Researcher: The target is a MoaD/ThiS family protein from Candidatus Yanofskybacteria: METEKPKDRNPSTKELEHTVTIGGKPEKVSLEPGARLSDLLKKFLKTHPGLNLAGHSILLNSRLINHHEGELKENPILVQPSTVTIAPRLSGG

The starting nanobody, numbered sequentially, is: QVQLVESGGGLVQAGASLRLSCAASGSISSGSNVAIGWYRQAPGKQRELVAAIDWDYGVTNYADSVKGRFTISRDRAKNMVYLQMNSLKPEDTAVYYCNFTWGYYSSDNQSWGQGTQVTVSS

The predicted pose of the binder on its target:
């Protein structure tokens, strides 16, 4: 078994499969355990380059996550499979 | 640069308790997005994260397999992280590692301890 630094991904570490939903459409995103919400969003945004989080609310397991212009002020560690919802911030009041 | 040293492992009987310690050397600044996790790896199995704590706010998270039995905590004054393991079972037998991540993206900066063996006999 080769043991490498975490940046090289230890092949003996089980990945977690998360779900990111935008516009009612779920997409699965896999990450190693211990990744933060920021890492999840970074990986998701690689396949959604036109998405700007600044205009959106972000929910983790149905709880609102605080961010300023897309920069997370709350950046939880993901220990188990999680659901992230990205929704337009516009609520109409 | 943060270095991690685990201690507190040993051989115990099922049902016993054990407390692991992870000493972090170096400075841990407020607002640095530091998180510490306890991982374990049993022979022939993948390494799994069992508990994690956010350094600044103390928010904890647990894997379902240990929830209610294990408690992660930290002492910011001493740069220590602990894993209190109660009601130990033979399936908790593993090498336990602490892991330190730093920065907004955890994949950019990580450090691992060398591990401490926990063996739970029936």
């Amino acid at each position: 078994m080769e043991t490498e630094k975490p940046k090289d991904r230890n092949p003996s570490t089980k990945e977690l499969e998360h779900t990111v939903t935008i516009g009612g459409k779920p997409e699965k995103v896999s990450l190693e355990p211990g990744a933060r919400l920021s890492d999840l969003l970074k990986k998701f945004l690689k396949t959604h380059p036109g998405l700007n989080l600044a205009g959106h609310s972000i929910l983790l397991n149905s709880r609102l996550i605080n961010h300023h212009e897309g920069e997370l002020k709350e950046n939880p560690i993901l220990v188990q499979p999680s659901t992230v919802t990205i929704a337009p911030r516009l609520s109409g009041g | 640069q943060v270095q991690l040293v685990e201690s507190g492992g040993g051989l115990v009987q099922a049902g016993a308790s054990l407390r692991l310690s992870c000493a972090a050397s170096g400075s841990i600044s407020s607002g640095s997005n530091v998180a510490i996790g306890w991982y374990r790896q049993a022979p022939g199995k993948q390494r799994e994260l069992v508990a994690a704590i956010d350094w600044d706010y103390g928010v904890t998270n647990y894997a379902d397999s240990v929830k209610g039995r294990f408690t992660i905590s930290r002492d910011r004054a001493k740069n220590m992280v602990y894993l209190q393991m109660n009601s130990l079972k033979p399936e908790d037998t593993a090498v336990y590692y602490c892991n330190f991540t730093w920065g907004y993206y955890s994949s950019d900066n990580q450090s691992w301890g060398q591990g401490t063996q926990v063996t739970v006999s029936s």

Modeller: All structures and binding effects here are computed predictions, not laboratory measurements.

Researcher: Is swapping the binder's serine 106 to tryptophan, in CDR3, expected to increase affinity?

Modeller: No, a decrease is expected. Ser106 lies against the target's Arg36 and hydrogen-bonds to its Asp39 through both backbone and side chain. Tryptophan gives no reliable pose, perhaps because it trades a small hydroxyl for a bulky ring.

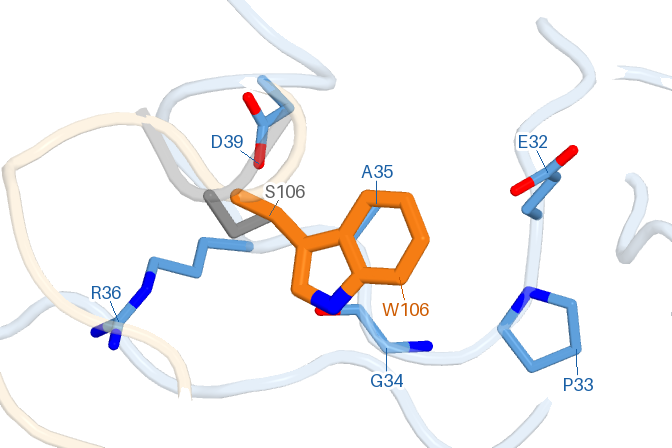
Serine 106 to tryptophan near the target's Arg36 and Asp39, with the old side chain gray, the new one orange and target residues blue. Here and below, any dashes link polar atoms that lie close in one sampled model; the text counts only contacts that most of the models share.

Researcher: Would tyrosine 104 to leucine with serine 107 to aspartate, both in CDR3, bind less well than the reference, our best design so far?

Modeller: Yes, less well in the prediction. Tyr104 packs against the target's Ser38, Glu71 and Leu72, bonding through its backbone to Ser38 and Asn75 and through its hydroxyl to Leu72's backbone. Ser107 only grazes the target's Lys7 and Asp39. No dependable pose remains, and either swap could be responsible.

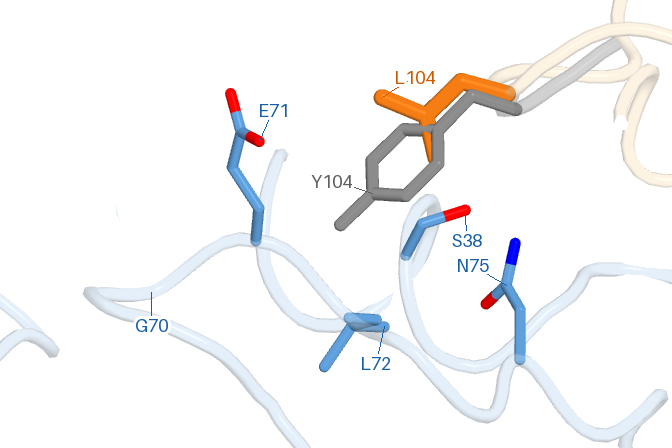
Tyrosine 104 to leucine near the target's Ser38, Leu72 and Asn75.

Researcher: Is tyrosine 104 to tryptophan a gain or a loss?

Modeller: A large predicted loss, with no convincing pose. Tryptophan is aromatic but larger, and probably cannot reproduce the hydroxyl's bond to the target's Leu72.

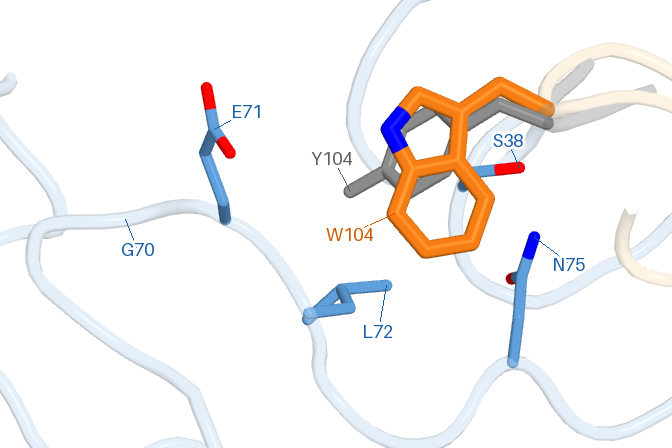
Tyrosine 104 to tryptophan near the target's Ser38, Glu71 and Leu72.

Researcher: Is tryptophan 102 to serine, in CDR3, predicted to bind more strongly?

Modeller: Yes, it appears to, and it becomes the reference. Neither residue touches the target consistently. The binder's Arg47 gains a backbone hydrogen bond with the target's Lys14, while the binder's Val34 loses one to the target's Arg36. The benefit may be indirect, through how CDR3 settles.

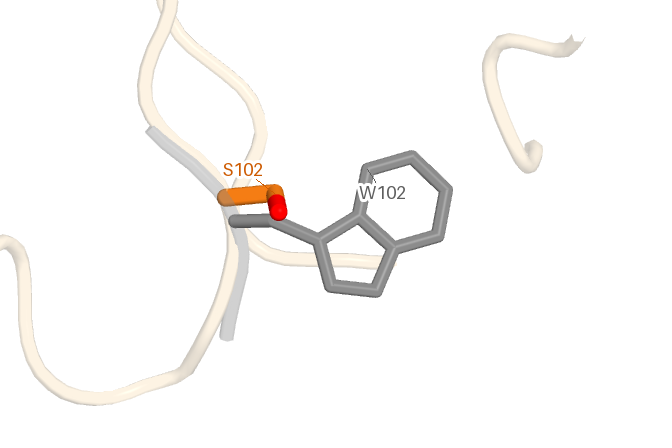
Tryptophan 102 to serine, with no target residue close enough to draw.

Researcher: Is glutamine 110 to asparagine, in CDR3, expected to raise affinity?

Modeller: No, a decrease is expected. The amide side chain gets shorter, but neither version makes a lasting target contact, so the contacts leave this unexplained.

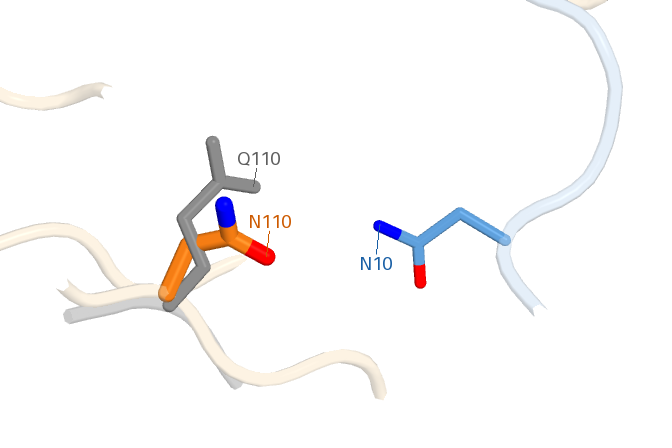
Glutamine 110 to asparagine, with the target's Asn10.

Researcher: Would valine 34 to tyrosine in CDR1, with asparagine 61 to tryptophan in CDR2, bind less well?

Modeller: Yes, much less well, the model predicts. Val34 brushes the target's Arg36, and Asn61 rests on its Val79. With two large rings there, the pose becomes uncertain. Crowding is plausible, but neither swap can be singled out.

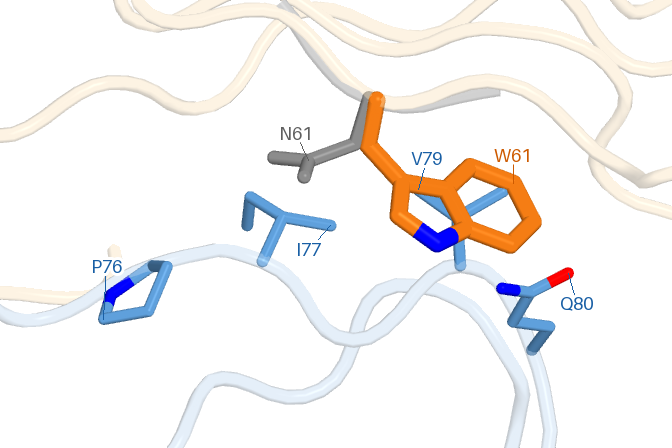
Asparagine 61 to tryptophan, laid onto the earlier design's pose near the target's Ile77 and Val79.

Researcher: Is tyrosine 105 to valine, in CDR3, a gain or a loss?

Modeller: A predicted loss. Tyr105 lies against the target's helix at Ser38, Asp39 and Lys42, whereas valine meets its Glu32, Gly34 and Ala35 in a shifted pose. New hydrogen bonds form to the target's Arg36 and Ile77, but the binder's Arg47 loses its backbone bonds to target residues Ser12 and Lys14. Valine may be too short to cover the helix.

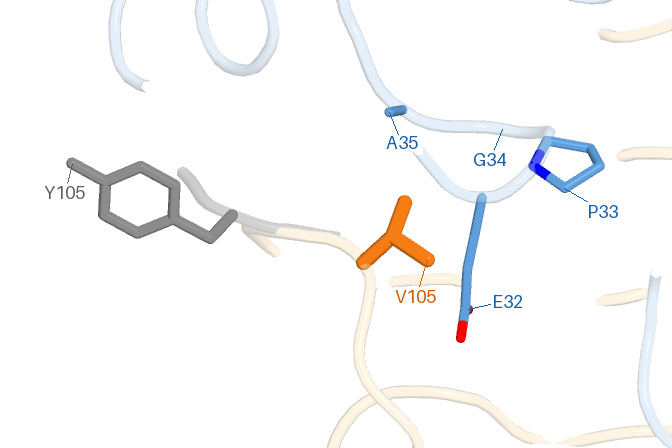
Tyrosine 105 to valine near the target's Glu32, Gly34 and Ala35, with the old binder laid onto the new pose.

Researcher: Is tyrosine 104 to phenylalanine predicted to bind more strongly?

Modeller: No, it appears to bind far more weakly, and no trustworthy pose emerges. Only the hydroxyl is removed, which suggests that its bond to the backbone of the target's Leu72 is central.

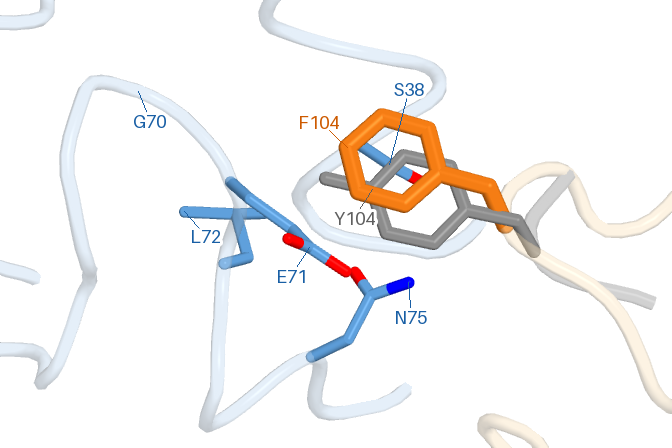
Tyrosine 104 to phenylalanine near the target's Ser38 and Leu72.

Researcher: Is asparagine 33 to phenylalanine, in CDR1, expected to increase affinity?

Modeller: Yes, an increase is expected, and the reference takes up this swap. Asn33 packs against the target's Arg36 and hydrogen-bonds to its Asn75. Phe33 instead lies on Asn75 and bonds to Arg36 through its backbone. The binder's Asp64 also gains packing and a hydrogen bond with the target's Gln80. The ring may cover this loop better than a small amide.

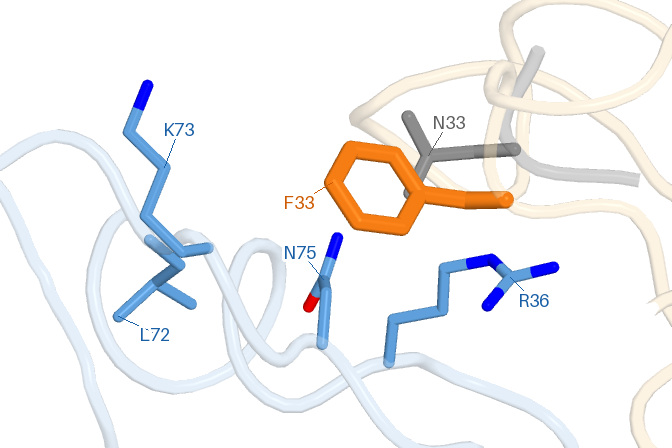
Asparagine 33 to phenylalanine near the target's Arg36 and Asn75.

Researcher: Would serine 106 to phenylalanine bind less well than the reference?

Modeller: Yes, weaker binding is predicted. The ring reaches the target's Gly34 and Ala35 and the backbone bond to its Asp39 survives, but the side-chain bond to Asp39 goes. Elsewhere the binder gains a hydrogen bond to the target's Thr13 and loses the one to Gln80. Extra packing apparently cannot replace serine's hydroxyl.

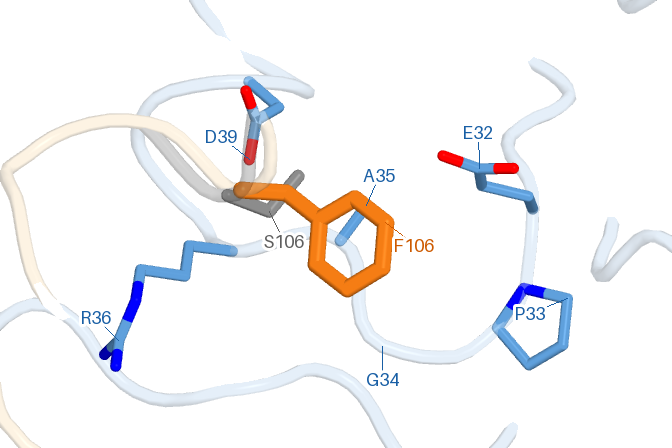
Serine 106 to phenylalanine near the target's Gly34, Ala35 and Asp39.

Researcher: Is valine 34 to serine with tyrosine 104 to histidine a gain or a loss?

Modeller: A large predicted loss. Ser34 skims the target's Arg36 as valine does, and the binder's Thr101 gains a backbone bond to that arginine. His104 keeps the backbone bonds to the target's Ser38 and Asn75 but loses both packing and hydrogen bonding with Leu72. That fits the other swaps at 104, though Ser34 may contribute.

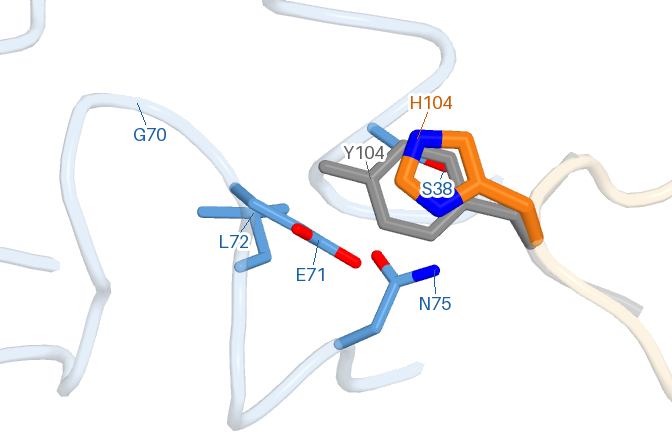
Tyrosine 104 to histidine near the target's Ser38, Leu72 and Asn75.

Researcher: Is tyrosine 105 to histidine with serine 106 to tyrosine predicted to bind more strongly?

Modeller: No, it appears to bind far more weakly. His105 keeps the helix packing and adds hydrogen bonds to the target's Ser38 and Asp39. Tyr106 spreads over its Glu32, Gly34, Ala35 and Asp39 but lacks serine's side-chain bond to Asp39, and the binder's packing on the target's Gln80 disappears. This echoes the other rings at 106, although the two swaps cannot be separated.

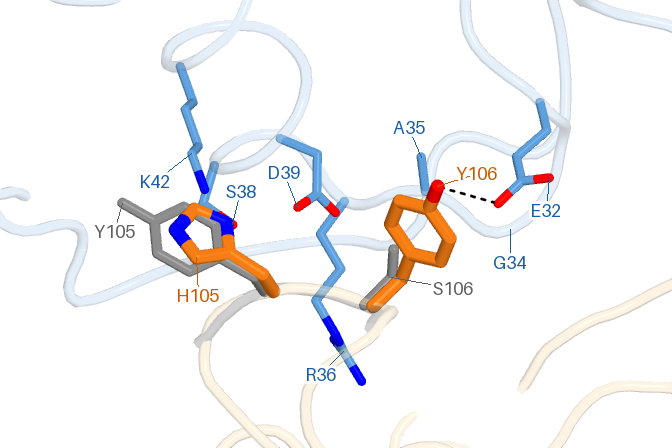
Serine 106 to tyrosine and tyrosine 105 to histidine near the target's Ser38, Asp39 and Lys42.

Researcher: Is threonine 60 to proline in CDR2, with asparagine 109 to tyrosine in CDR3, expected to increase affinity?

Modeller: Yes, an increase is expected, and both join the reference. Neither position holds a steady target contact before or after, and the binder's Asp64 loses its contacts with the target's Gln80. Proline can stiffen a backbone, but the contacts explain nothing here, and neither swap alone earns the credit.

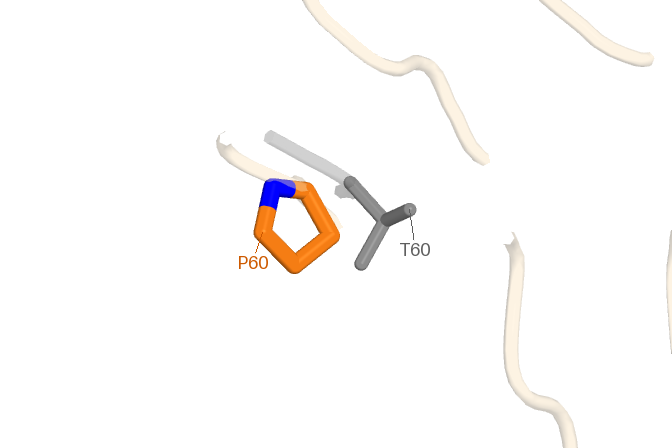
Threonine 60 to proline, with no target residue close enough to draw.

Researcher: Would serine 32 to threonine, in CDR1, bind less well?

Modeller: No, about as well in the prediction, so the reference stands. Neither residue engages the target steadily. The binder's neighbouring Phe33 picks up packing on the target's Lys73 and Glu74, without evident benefit.

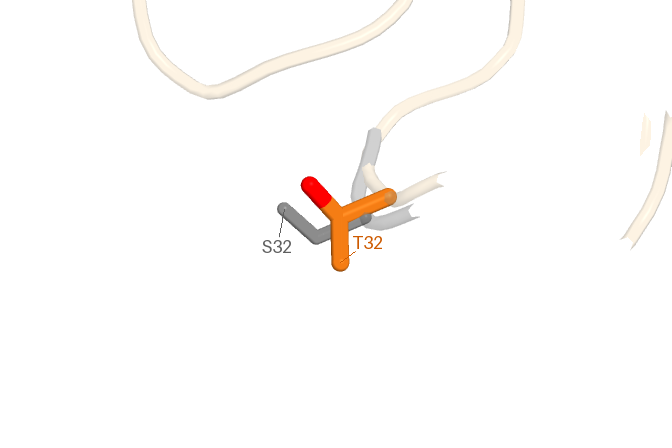
Serine 32 to threonine, with no target residue close enough to draw.

Researcher: Is serine 107 to tyrosine a gain or a loss?

Modeller: A predicted loss. Ser107 has no stable target contact, and tyrosine only grazes the target's Asp39. The ring adds bulk with little to rest on, though the contacts show no clear cause.

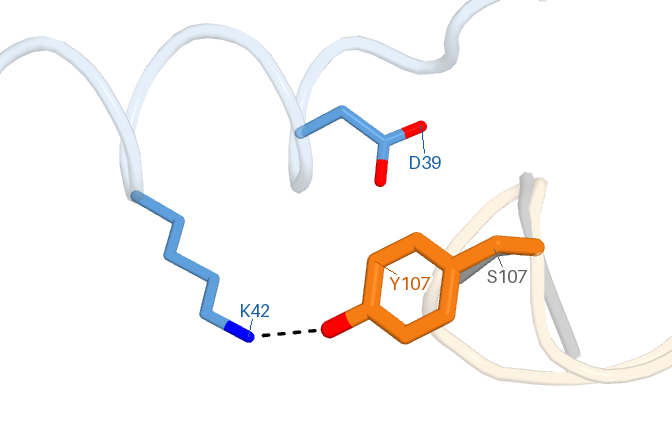
Serine 107 to tyrosine near the target's Asp39 and Lys42.

Researcher: Is alanine 35 to serine, in CDR1, predicted to bind more strongly?

Modeller: No, it appears comparable, and alanine stays. Serine keeps the packing on the target's Ile77 and adds a hydrogen bond to its Arg36, while the binder's Phe33 reaches the target's Lys73. The new bond may merely repay the cost of taking a hydroxyl out of water.

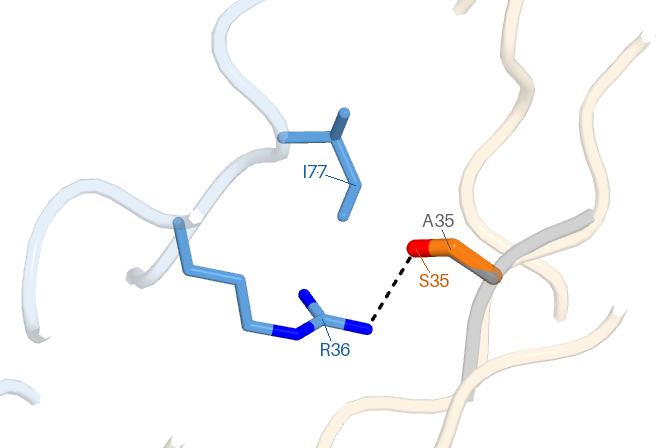
Alanine 35 to serine near the target's Arg36 and Ile77.

Researcher: Is threonine 101 to aspartate, in CDR3, expected to increase affinity?

Modeller: No, a large decrease is expected. Thr101 hydrogen-bonds to the target's Arg36. Aspartate could in principle form a salt bridge there, yet it yields no credible pose. Its shape, or a charge buried near the target's Ile77, may be the problem.

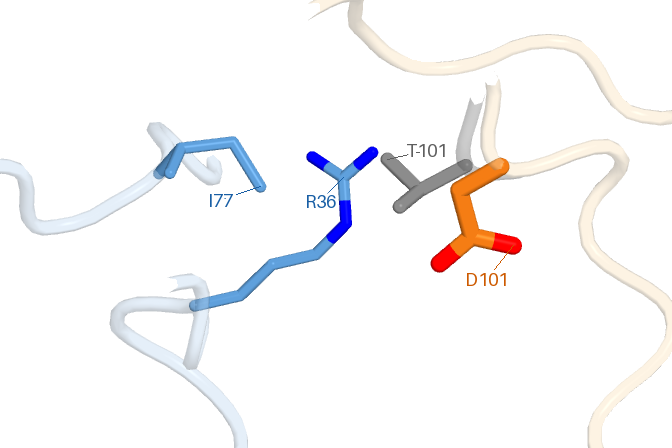
Threonine 101 to aspartate, laid onto the earlier design's pose near the target's Arg36 and Ile77.

Researcher: Which design is best overall?

Modeller: The one combining tryptophan 102 to serine, asparagine 33 to phenylalanine, threonine 60 to proline and asparagine 109 to tyrosine. It is predicted to bind far better than the start, with a confidently modelled interface. Its sequence is: QVQLVESGGGLVQAGASLRLSCAASGSISSGSFVAIGWYRQAPGKQRELVAAIDWDYGVPNYADSVKGRFTISRDRAKNMVYLQMNSLKPEDTAVYYCNFTSGYYSSDYQSWGQGTQVTVSS

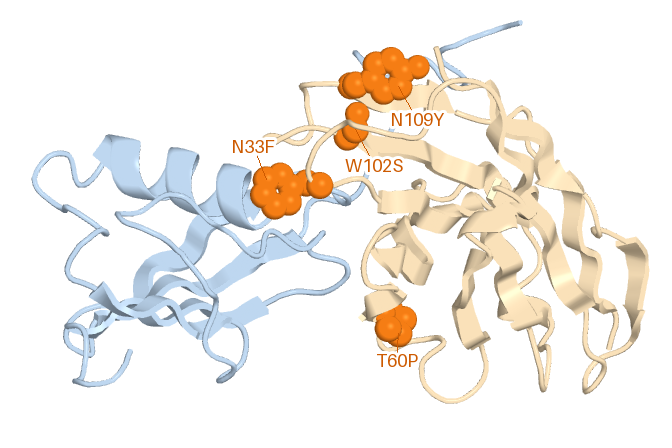
The whole final complex, with the target pale blue, the binder pale orange and side chains that differ from the start as orange spheres.

Researcher: What does this target want from a binder?

Modeller: The predictions favor tyrosine at binder position 104, its hydroxyl reaching the backbone of the target's Leu72. They favor a broad ring at 105 against the target's Ser38, Asp39 and Lys42, and a small hydroxyl at 106 for Asp39. The target's Arg36 takes hydrogen bonds from the binder's neutral Thr101 and the backbones of Gly103 and Phe33, whose ring covers the target's Asn75.

Around these, the binder's Ala35 and Ala52 rest on the target's Ile77, and its Leu49 and Asn61 on the target's Val79. Framework residues Tyr39, Gln46 and Arg47 hold the target's Pro33 and its Pro11 to Lys14 loop. Away from direct contact, the predictions favor serine at binder position 102, and Pro60 with Tyr109 as a pair.

They argue against replacing the binder's Tyr104, and against valine at 105, rings at 106, tyrosine at 107, aspartate at 101, asparagine at 110, and large rings at 34 and 61 together.